Our starting design is an antibody Fv, paired heavy and light variable domains, sitting against the glycine cleavage system H protein.

Here is the target: MKYSKEHTWVTIEGDTATVGISHFAQQQLGDIVYVDVESVGTTLAQDAIFGTIEAIKTVSDLFMPIAGEVVAFNEELLQHPEKVNKHPYTEGWIIKIKPTQPQEYDLLLSEEEYNELYAQV

And here is the starting binder: VH: QVQLVQSGAEVKKPGASVKVSCKASGYTFTDNLIHWVRQAPGQGLEWVGWIYPKSGNTFYAQKFRGRVTMTRDTSISTAYMELSRLRSDDTAVYYCARTGGSGFLDDGGLDPWGRGTLVTVSS VL: QAVLTQPPSVSGAPGQRVTISCTGSSSNIGAGDDVHWYQQLPGTAPKLLIYEDNKRPSGVPDRFSGSKSGTSASLAITGLQAEDEADYYCQSFDSSLKADVFGGGTQLTVL

This is the structural model for those sequences.
């Protein structure tokens, strides 16, 4: 698992990658109330916006950790957005993509590097 | 330049409703929250709630739930706040303000503010 | 509940330094929520002065600064000037109320 500086995580299995937001990001947002992804079927560059997330504190854009075609949105989040808070790395995944520049993954932050920047414990 | 232009002052009787408008320019209206904040004469700032213009979702302070409705019209970049069942202690200047900043988790405070709309509730 | 407490008034002479406190709790400032500061000149709308604890928007002079520690935040004004005479408000998010909250405001007088 690797992390972007925009607080998205990504895991790759075969030709498909899964993307969500980090535990740190969901804590900073507070209770998630809505996740909006209209990018399914599009190809987006690294750091491009793929959706938005609405929480009780604020709203934020969601950024691609690596370039790829967005092939799925986690539709369970339409009725259960709190899965992003409770299980950000498992049931709280947001999109699945087919990477177009998979070498970008190797340049992302490791879990240790990400935690040194954003986790205080 | 980013601007928020509010509708003019209103005088209402107790029990009526008021709808204040806030027209945005100089940025993409759907990108940022619009907050509503009021200030009674000689008093401090009181948060009323926010609307996200992209989705239309709203969050209201508990004190105003059931009496306040926030809406928007994205075709004219305008947010609205309607307050019903007015009473004399609703007399205040009502401000709209944009959440500043960009990027993930960037909270730039409230910038800019509209000039305010005085709502006077008197018998 | 009153969430953010500010002194009702502070004063200083021209050229002096003043500070304005904003005292919160574990459900707001103490939870790490950002603090923003607003200046309100008489008869005008509030203006963003400090955001995200200590950042200045373009056009705000560096004699205004913010800090945060524990459950409290502070606005400092150095080189005090007559035009600084205004009301000042802090703002944060409160997780118990699930709402943005303002301090009660501080009236700064320049003597």
């Amino acid at each position: 698992m690797k992390y972007s500086k925009e607080h998205t995580w990504v895991t790759i299995e075969g030709d498909t990658a899964t993307v969500g937001i980090s535990h740190f990001a969901q804590q900073q947002l507070g209770d998630i109330v809505y996740v909006d992804v209209e990018s399914v079927g599009t190809t987006l560059a690294q750091d491009a916006i793929f959706g938005t997330i609405e929480a009780i504190k604020t709203v934020s854009d969601l950024f691609m950790p690596i370039a790829g075609e967005v092939v799925a949105f986690n539709e369970e989040l339409l009725q259960h957005p709190e899965k992003v808070n409770k299980h950000p790395y498992t049931e709280g995944w947001i999109i699945k993509i087919k990477p177009t520049q998979p070498q970008e993954y190797d340049l992302l932050l490791s879990e240790e590097e990400y935690n040194e920047l954003y986790a205080q414990v | 330049q980013v601007q928020l232009v509010q509708s003019g002052a209103e005088v209402k009787k107790p029990g009526a409703s008021v709808k204040v408008s806030c027209k945005a320019s100089g940025y993409t209206f759907t990108d940022n929250l619009i907050h509503w904040v009021r200030q009674a004469p000689g008093q401090g700032l009181e948060w009323v709630g926010w609307i996200y213009p992209k989705s239309g979702n709203t969050f209201y302070a508990q004190k105003f739930r059931g009496r306040v409705t926030m809406t928007r019209d994205t075709s004219i970049s305008t947010a609205y706040m309607e307050l019903s069942r007015l009473r004399s202690d609703d007399t205040a200047v009502y401000y709209c303000a944009r959440t500043g900043g960009s990027g993930f988790l960037d909270d730039g405070g409230l910038d800019p503010w509209g000039r305010g709309t005085l709502v006077t509730v008197s018998s | 509940q009153a969430v953010l407490t500010q002194p009702p008034s502070v004063s200083g002479a021209p050229g002096q330094r003043v500070t304005i406190s904003c005292t919160g709790s574990s459900s707001n400032i103490g939870a790490g929520d950002d603090v923003h500061w607003y200046q309100q000149l008489p008869g005008t709308a509030p203006k963003l002065l400090i955001y995200e604890d200590n950042k200045r928007p373009s056009g705000v002079p560096d004699r205004f600064s913010g800090s945060k520690s524990g459950t409290s935040a502070s606005l400092a004004i150095t080189g005090l000037q007559a035009e600084d005479e205004a009301d000042y408000y802090c703002q944060s998010f409160d997780s118990s109320l699930k709402a943005d909250v303002f301090g009660g405001g501080t009236q700064l007088t320049v003597l």

Every structure and binding effect here is computed rather than measured. Binder residues carry H: or L: for heavy or light chain, target residues have no prefix, and numbering runs sequentially along each chain.

The binder gathers around the target stretch from Glu54 to Ser60. H:Ser55 and H:Asn57 hydrogen-bond to Glu54, and H:Tyr52 lies against Glu54 and Val59. Three aromatics, H:Trp50, H:Phe59 and L:Phe93, meet Ile56, while L:Asp33 pairs with Lys57. From the third heavy-chain loop, H:Phe104 and H:Leu105 reach toward His7 and a nearby helix.

We begin with H:Asn57Lys/H:Asp107Ser/L:Lys98Asp. The asparagine bonds to Glu54, the aspartate has no lasting contact, and the lysine touches Ile56 and forms a salt bridge with Asp31. Relative to the start, our baseline, these mutations are predicted to strongly disfavor complex formation. No reliable pose emerges. An acid facing Asp31 could be repelled, but we cannot separate the three effects.

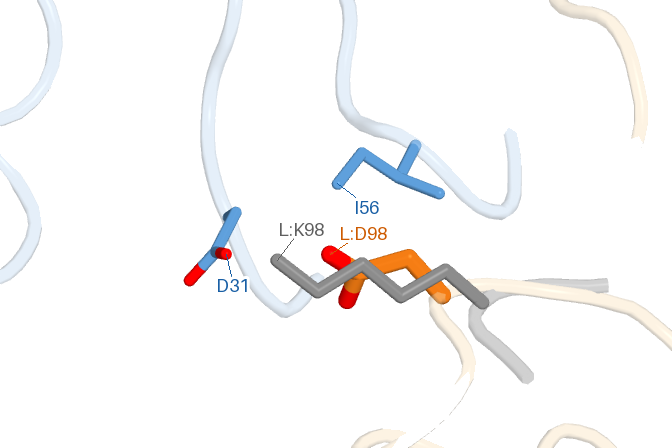
L:Lys98Asp beside Asp31 and Ile56, with the old side chain gray, the new one orange and target residues blue. These views use one predicted model apiece and draw its polar contacts as dashes; the text goes by what most predictions agree on, which may be fewer bonds.

Next comes H:Lys54Thr/H:Phe59Leu/H:Leu105Gln. The lysine grazes Thr52, the phenylalanine covers Val33 and Ile56, and the leucine rests on His7, Gln28 and Leu29, its backbone bonded to Ser60. This variant is expected to bind less strongly. H:Thr54 has no stable partner, H:Leu59 keeps only Ile56, and H:Gln105 just brushes His7 and Tyr118. Lost hydrophobic packing is a plausible cause.

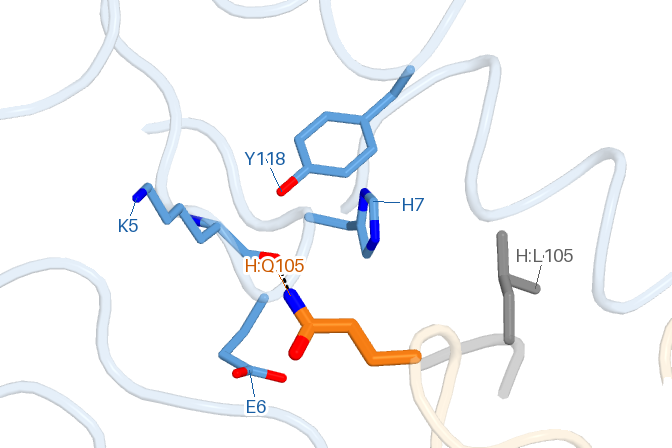
H:Leu105Gln near Lys5, Glu6, His7 and Tyr118, with the old binder overlaid on the new pose.

Now take H:Asn57Arg/H:Phe104Ile, replacing a partner of Glu54 and a ring that contacts His7, Ala25, Ser60 and Phe63. Set against the baseline, its computed binding is about the same. The arginine touches Tyr34 and salt-bridges Glu54, while the isoleucine meets Ala25, Leu29 and Ser60. H:Lys54 gains a salt bridge to Asp61, but packing is lost elsewhere, so gains and losses may cancel. We keep the starting design.

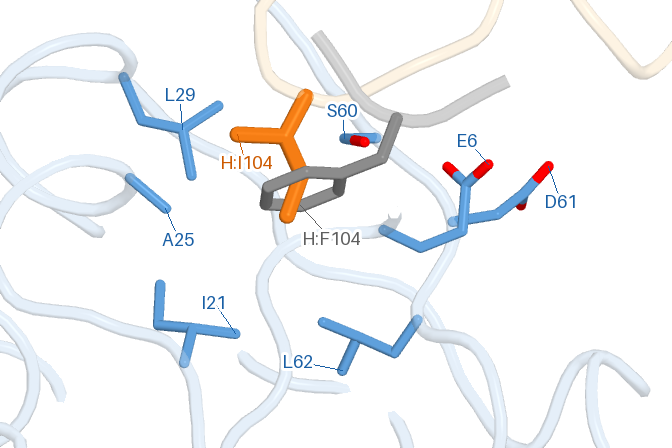
H:Phe104Ile among target residues including Ala25, Leu29 and Ser60.

What about H:Phe59Trp alone, enlarging the ring over Val33 and Ile56? The prediction reads as a neutral change. Tryptophan holds Ile56 but gives up Val33, so its extra surface apparently adds little. The baseline stays.

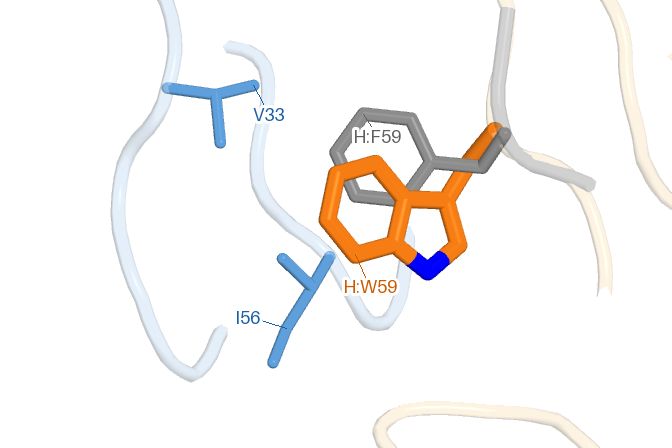
H:Phe59Trp with Val33 and Ile56.

H:Phe59Trp/L:Asp100His repeats that mutation and also replaces an aspartate with no settled contact. The modelled variant associates more readily and becomes our baseline. Tryptophan again covers Ile56, and L:His100 lies against Lys57, hydrogen-bonding to its backbone. Since tryptophan alone is neutral, the histidine probably supplies the gain.

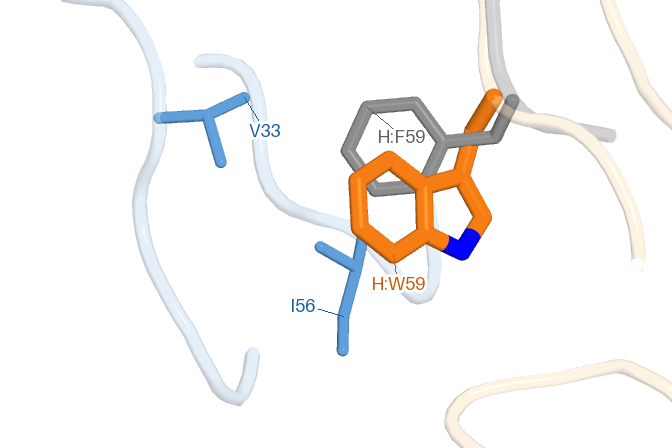
H:Phe59Trp in the paired variant, beside Val33 and Ile56.

On that background, H:Asp106Tyr replaces another aspartate without a regular partner. The predicted interaction gains strength, and we carry the mutation forward. H:Tyr106 makes backbone hydrogen bonds to Thr58 and Val59, leans on Val59 and Asp61, and bonds to Asp61 too. Nearby, H:Gly103 pairs its backbone with that of Asp61. Removing a negative charge near this acid while adding packing surface may let the loop settle.

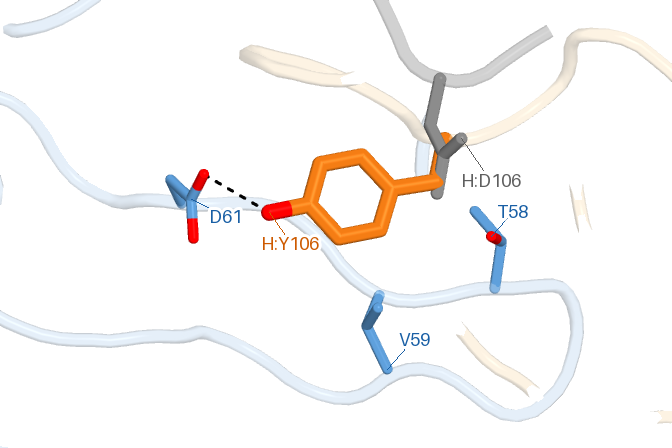
H:Asp106Tyr with Thr58, Val59 and Asp61.

We turn to H:Tyr52Asp, at the ring spanning Glu54 and Val59. In the model, it seems to disfavor complex formation relative to the baseline. Aspartate loses Val59 and brings a negative charge close to Glu54, and H:Leu105 loses its bond to Ser60. Repulsion and reduced packing could both contribute.

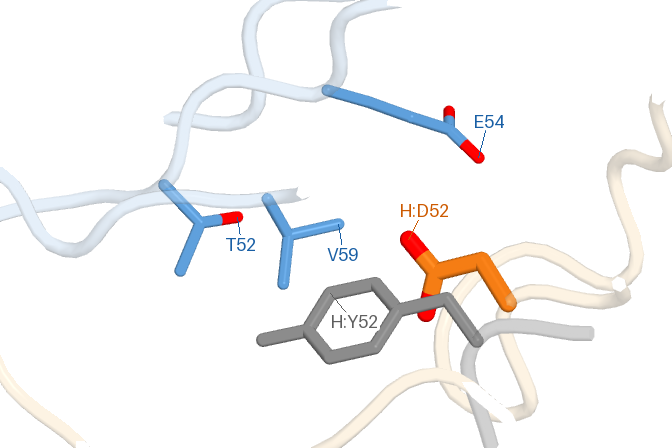
H:Tyr52Asp with target Thr52, Glu54 and Val59.

H:Tyr52Thr exchanges the same ring for a small, uncharged side chain. This variant is predicted to bind less strongly. Threonine hydrogen-bonds to Glu54, yet its contact with Val59 is missing, as is the H:Leu105 bond to Ser60. So charge is unlikely to be the whole story, and the ring's size and shape probably matter.

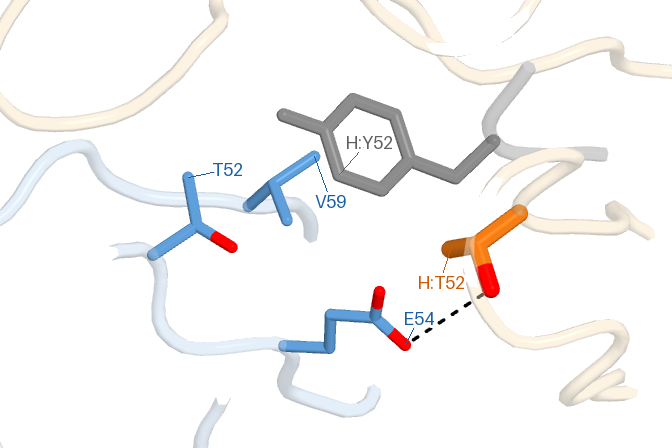
H:Tyr52Thr with target Thr52, Glu54 and Val59.

H:Asn57Met/H:Gly103Asn/H:Tyr106Glu alters a partner of Glu54, the glycine paired with Asp61, and the tyrosine along Thr58, Val59 and Asp61. Compared with the baseline, its computed binding is inferior. Methionine touches Val33 and Glu54 without a hydrogen bond, H:Asn103 bonds to Asp61, and glutamate only skims Thr58. Lost hydrogen bonds and an acid returning near Asp61 are both suspects.

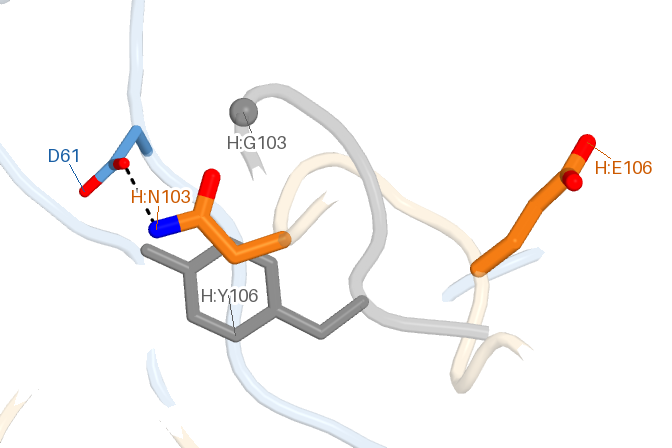
H:Tyr106Glu and H:Gly103Asn near Asp61, with the old binder overlaid on the new pose.

H:Tyr52Lys/H:Tyr106Thr replaces both tyrosines that contact Val59. The prediction marks this as a far worse binder. Lysine still lies along Glu54 and Val59, though without a salt bridge, while threonine scarcely reaches Thr58 and Val59. H:Asn57 also loses its packing against Glu54. The loosened contact at H:106 may add to the cost of removing H:Tyr52.

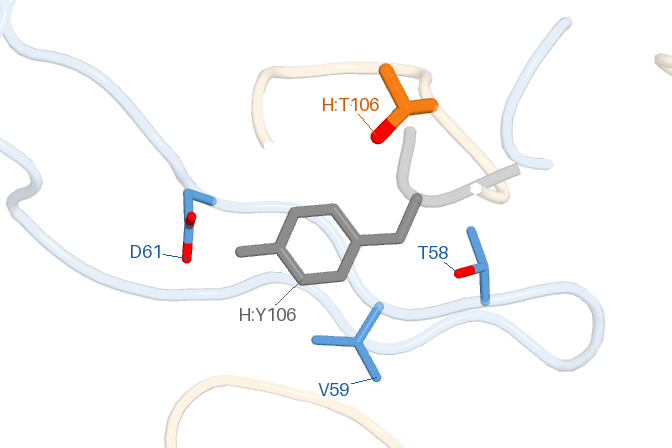
H:Tyr106Thr with Thr58, Val59 and Asp61.

Consider H:Asn32His/H:Gly108Asp/L:Asp33Glu. Neither heavy-chain residue has a persistent contact, and the light-chain aspartate pairs with Lys57. This variant is expected to associate more readily, and it becomes the baseline. H:His32 stays unengaged, H:Asp108 hydrogen-bonds to Thr58, and L:Glu33 retains the salt bridge. The new bond or the longer reach toward Lys57 may help, though neither is tested alone. Notice that L:Lys98 loses its bridge to Asp31, which therefore looks dispensable here.

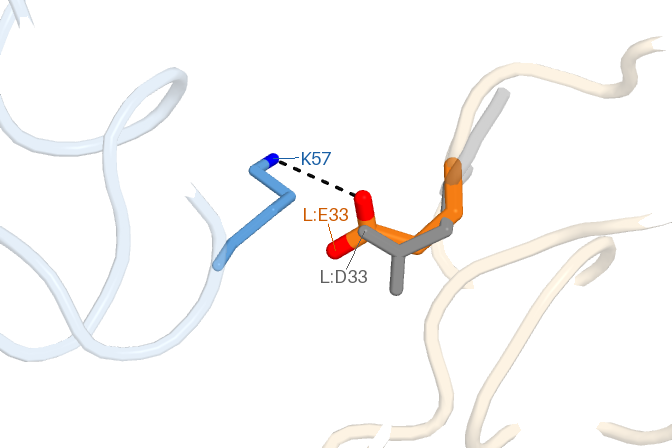
L:Asp33Glu beside Lys57.

With H:Tyr52Ile/H:Ser55Tyr, we change the ring over Glu54 and Val59 along with a serine bonded to Glu54. The modelled interaction loses a great deal of strength. Isoleucine keeps both packing partners, but H:Tyr55 rests on target Thr52 without the Glu54 bond, and packing on Thr58 and Ser60 is lost elsewhere. The missing bond probably hurts, and a branched chain may stand in poorly for a ring.

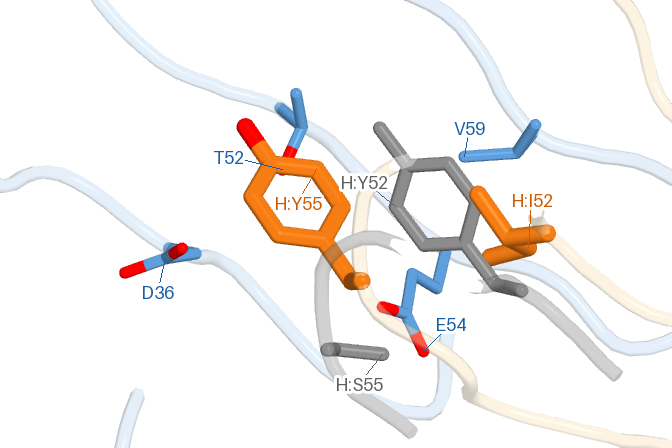
H:Tyr52Ile and H:Ser55Tyr with target Asp36, Thr52, Glu54 and Val59.

Next is H:Trp50Val/H:Gly103Tyr/H:Tyr106Val. The tryptophan covers Ile56 and bonds to its backbone, the glycine bonds to Asp61, and the tyrosine runs along Thr58 to Asp61. These mutations are predicted to disfavor complex formation sharply. The binder shifts, H:Val50 and H:Tyr103 find no lasting partners, and H:Val106 merely grazes Thr58. Removing several anchors together likely explains it.

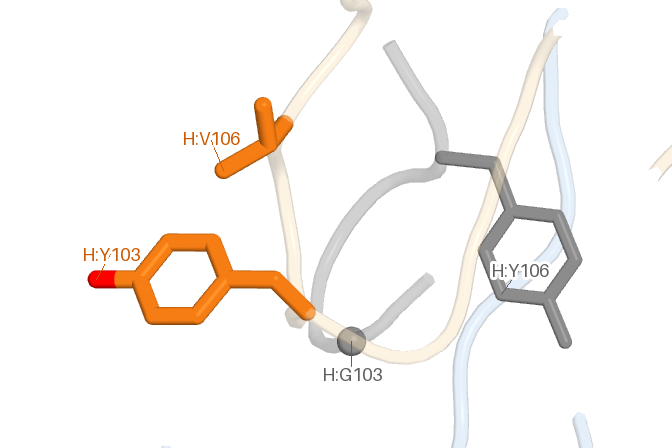
H:Tyr106Val and H:Gly103Tyr, with the old binder overlaid on the new pose and no target residue near enough to draw.

H:Asn57Ile changes just the asparagine that touches and bonds to Glu54. This variant is expected to bind far less strongly. Isoleucine still touches Glu54, but its side chain cannot donate a hydrogen bond. Covering a carboxylate while taking away its polar partner is the likely penalty.

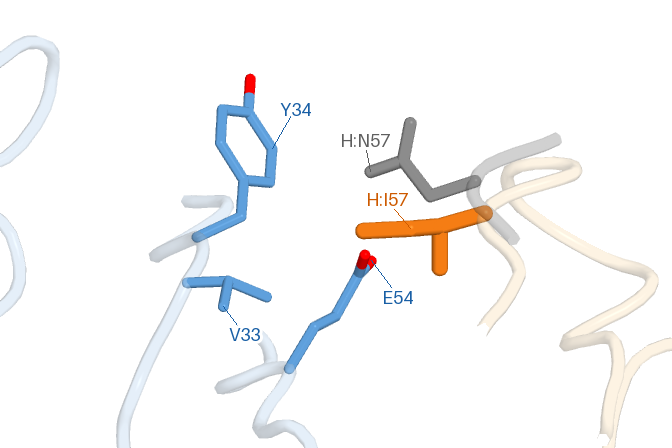
H:Asn57Ile with Val33, Tyr34 and Glu54.

Now we have H:Ser102Thr/H:Phe104Ala/H:Tyr106Pro. The serine brushes Asp61, the phenylalanine meets His7, Ala25 and Gln28, and the tyrosine holds its network from Thr58 to Asp61. Set against the baseline, the computed binding is superior, and we keep all three. H:Thr102 has no regular contact, H:Ala104 meets Glu6 and Phe63, and H:Pro106 retains only the packing on Val59. Meanwhile H:Leu105 gains His7, Phe24 and Ala25. Perhaps alanine makes room for the leucine while proline stiffens the loop, offsetting the lost hydrogen bonds, but no single mutation can take the credit.

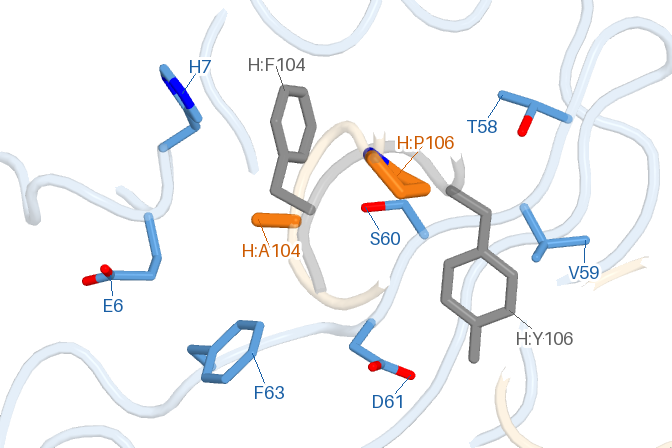
H:Phe104Ala and H:Tyr106Pro among target residues including Glu6, His7, Val59 and Phe63.

That is our best design, predicted to bind far better than the start: VH: QVQLVQSGAEVKKPGASVKVSCKASGYTFTDHLIHWVRQAPGQGLEWVGWIYPKSGNTWYAQKFRGRVTMTRDTSISTAYMELSRLRSDDTAVYYCARTGGTGALPDDGLDPWGRGTLVTVSS VL: QAVLTQPPSVSGAPGQRVTISCTGSSSNIGAGEDVHWYQQLPGTAPKLLIYEDNKRPSGVPDRFSGSKSGTSASLAITGLQAEDEADYYCQSFDSSLKAHVFGGGTQLTVL

It carries H:Asn32His/H:Phe59Trp/H:Ser102Thr/H:Phe104Ala/H:Asp106Pro/H:Gly108Asp and L:Asp33Glu/L:Asp100His, and its interface is modelled with confidence.

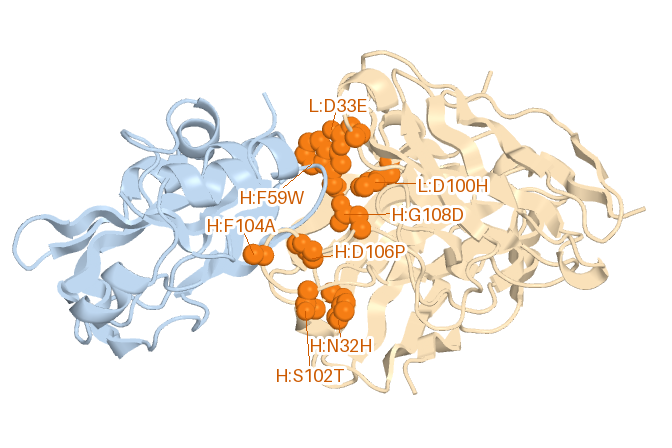
The whole final complex, with the target pale blue, the binder pale orange and side chains that differ from the start as orange spheres.

So what does this target want? Around Glu54, the predictions favor hydrogen-bond donors at H:55 and H:57, with tyrosine at H:52 reaching across to Val59. Around Ile56, the favored designs keep aromatics at H:50, H:59 and L:93. At Lys57, they offer an acid at L:33 for the charge and histidine at L:100 for the backbone.

In the third heavy-chain loop, the favored combination has glycine at H:103 against Asp61, a small residue at H:104, leucine at H:105 on the helix, and aspartate at H:108 bonding to Thr58. H:106 does best with something that packs against Val59, either tyrosine or, with its neighbors changed, proline.

The predictions argue most directly against small polar residues at H:52 and a purely hydrophobic side chain at H:57. More tentatively, since those mutations come in groups, they discourage acids close to Asp31 or Asp61, a polar residue at H:105, bulk at H:55 or H:103, and giving up H:Trp50.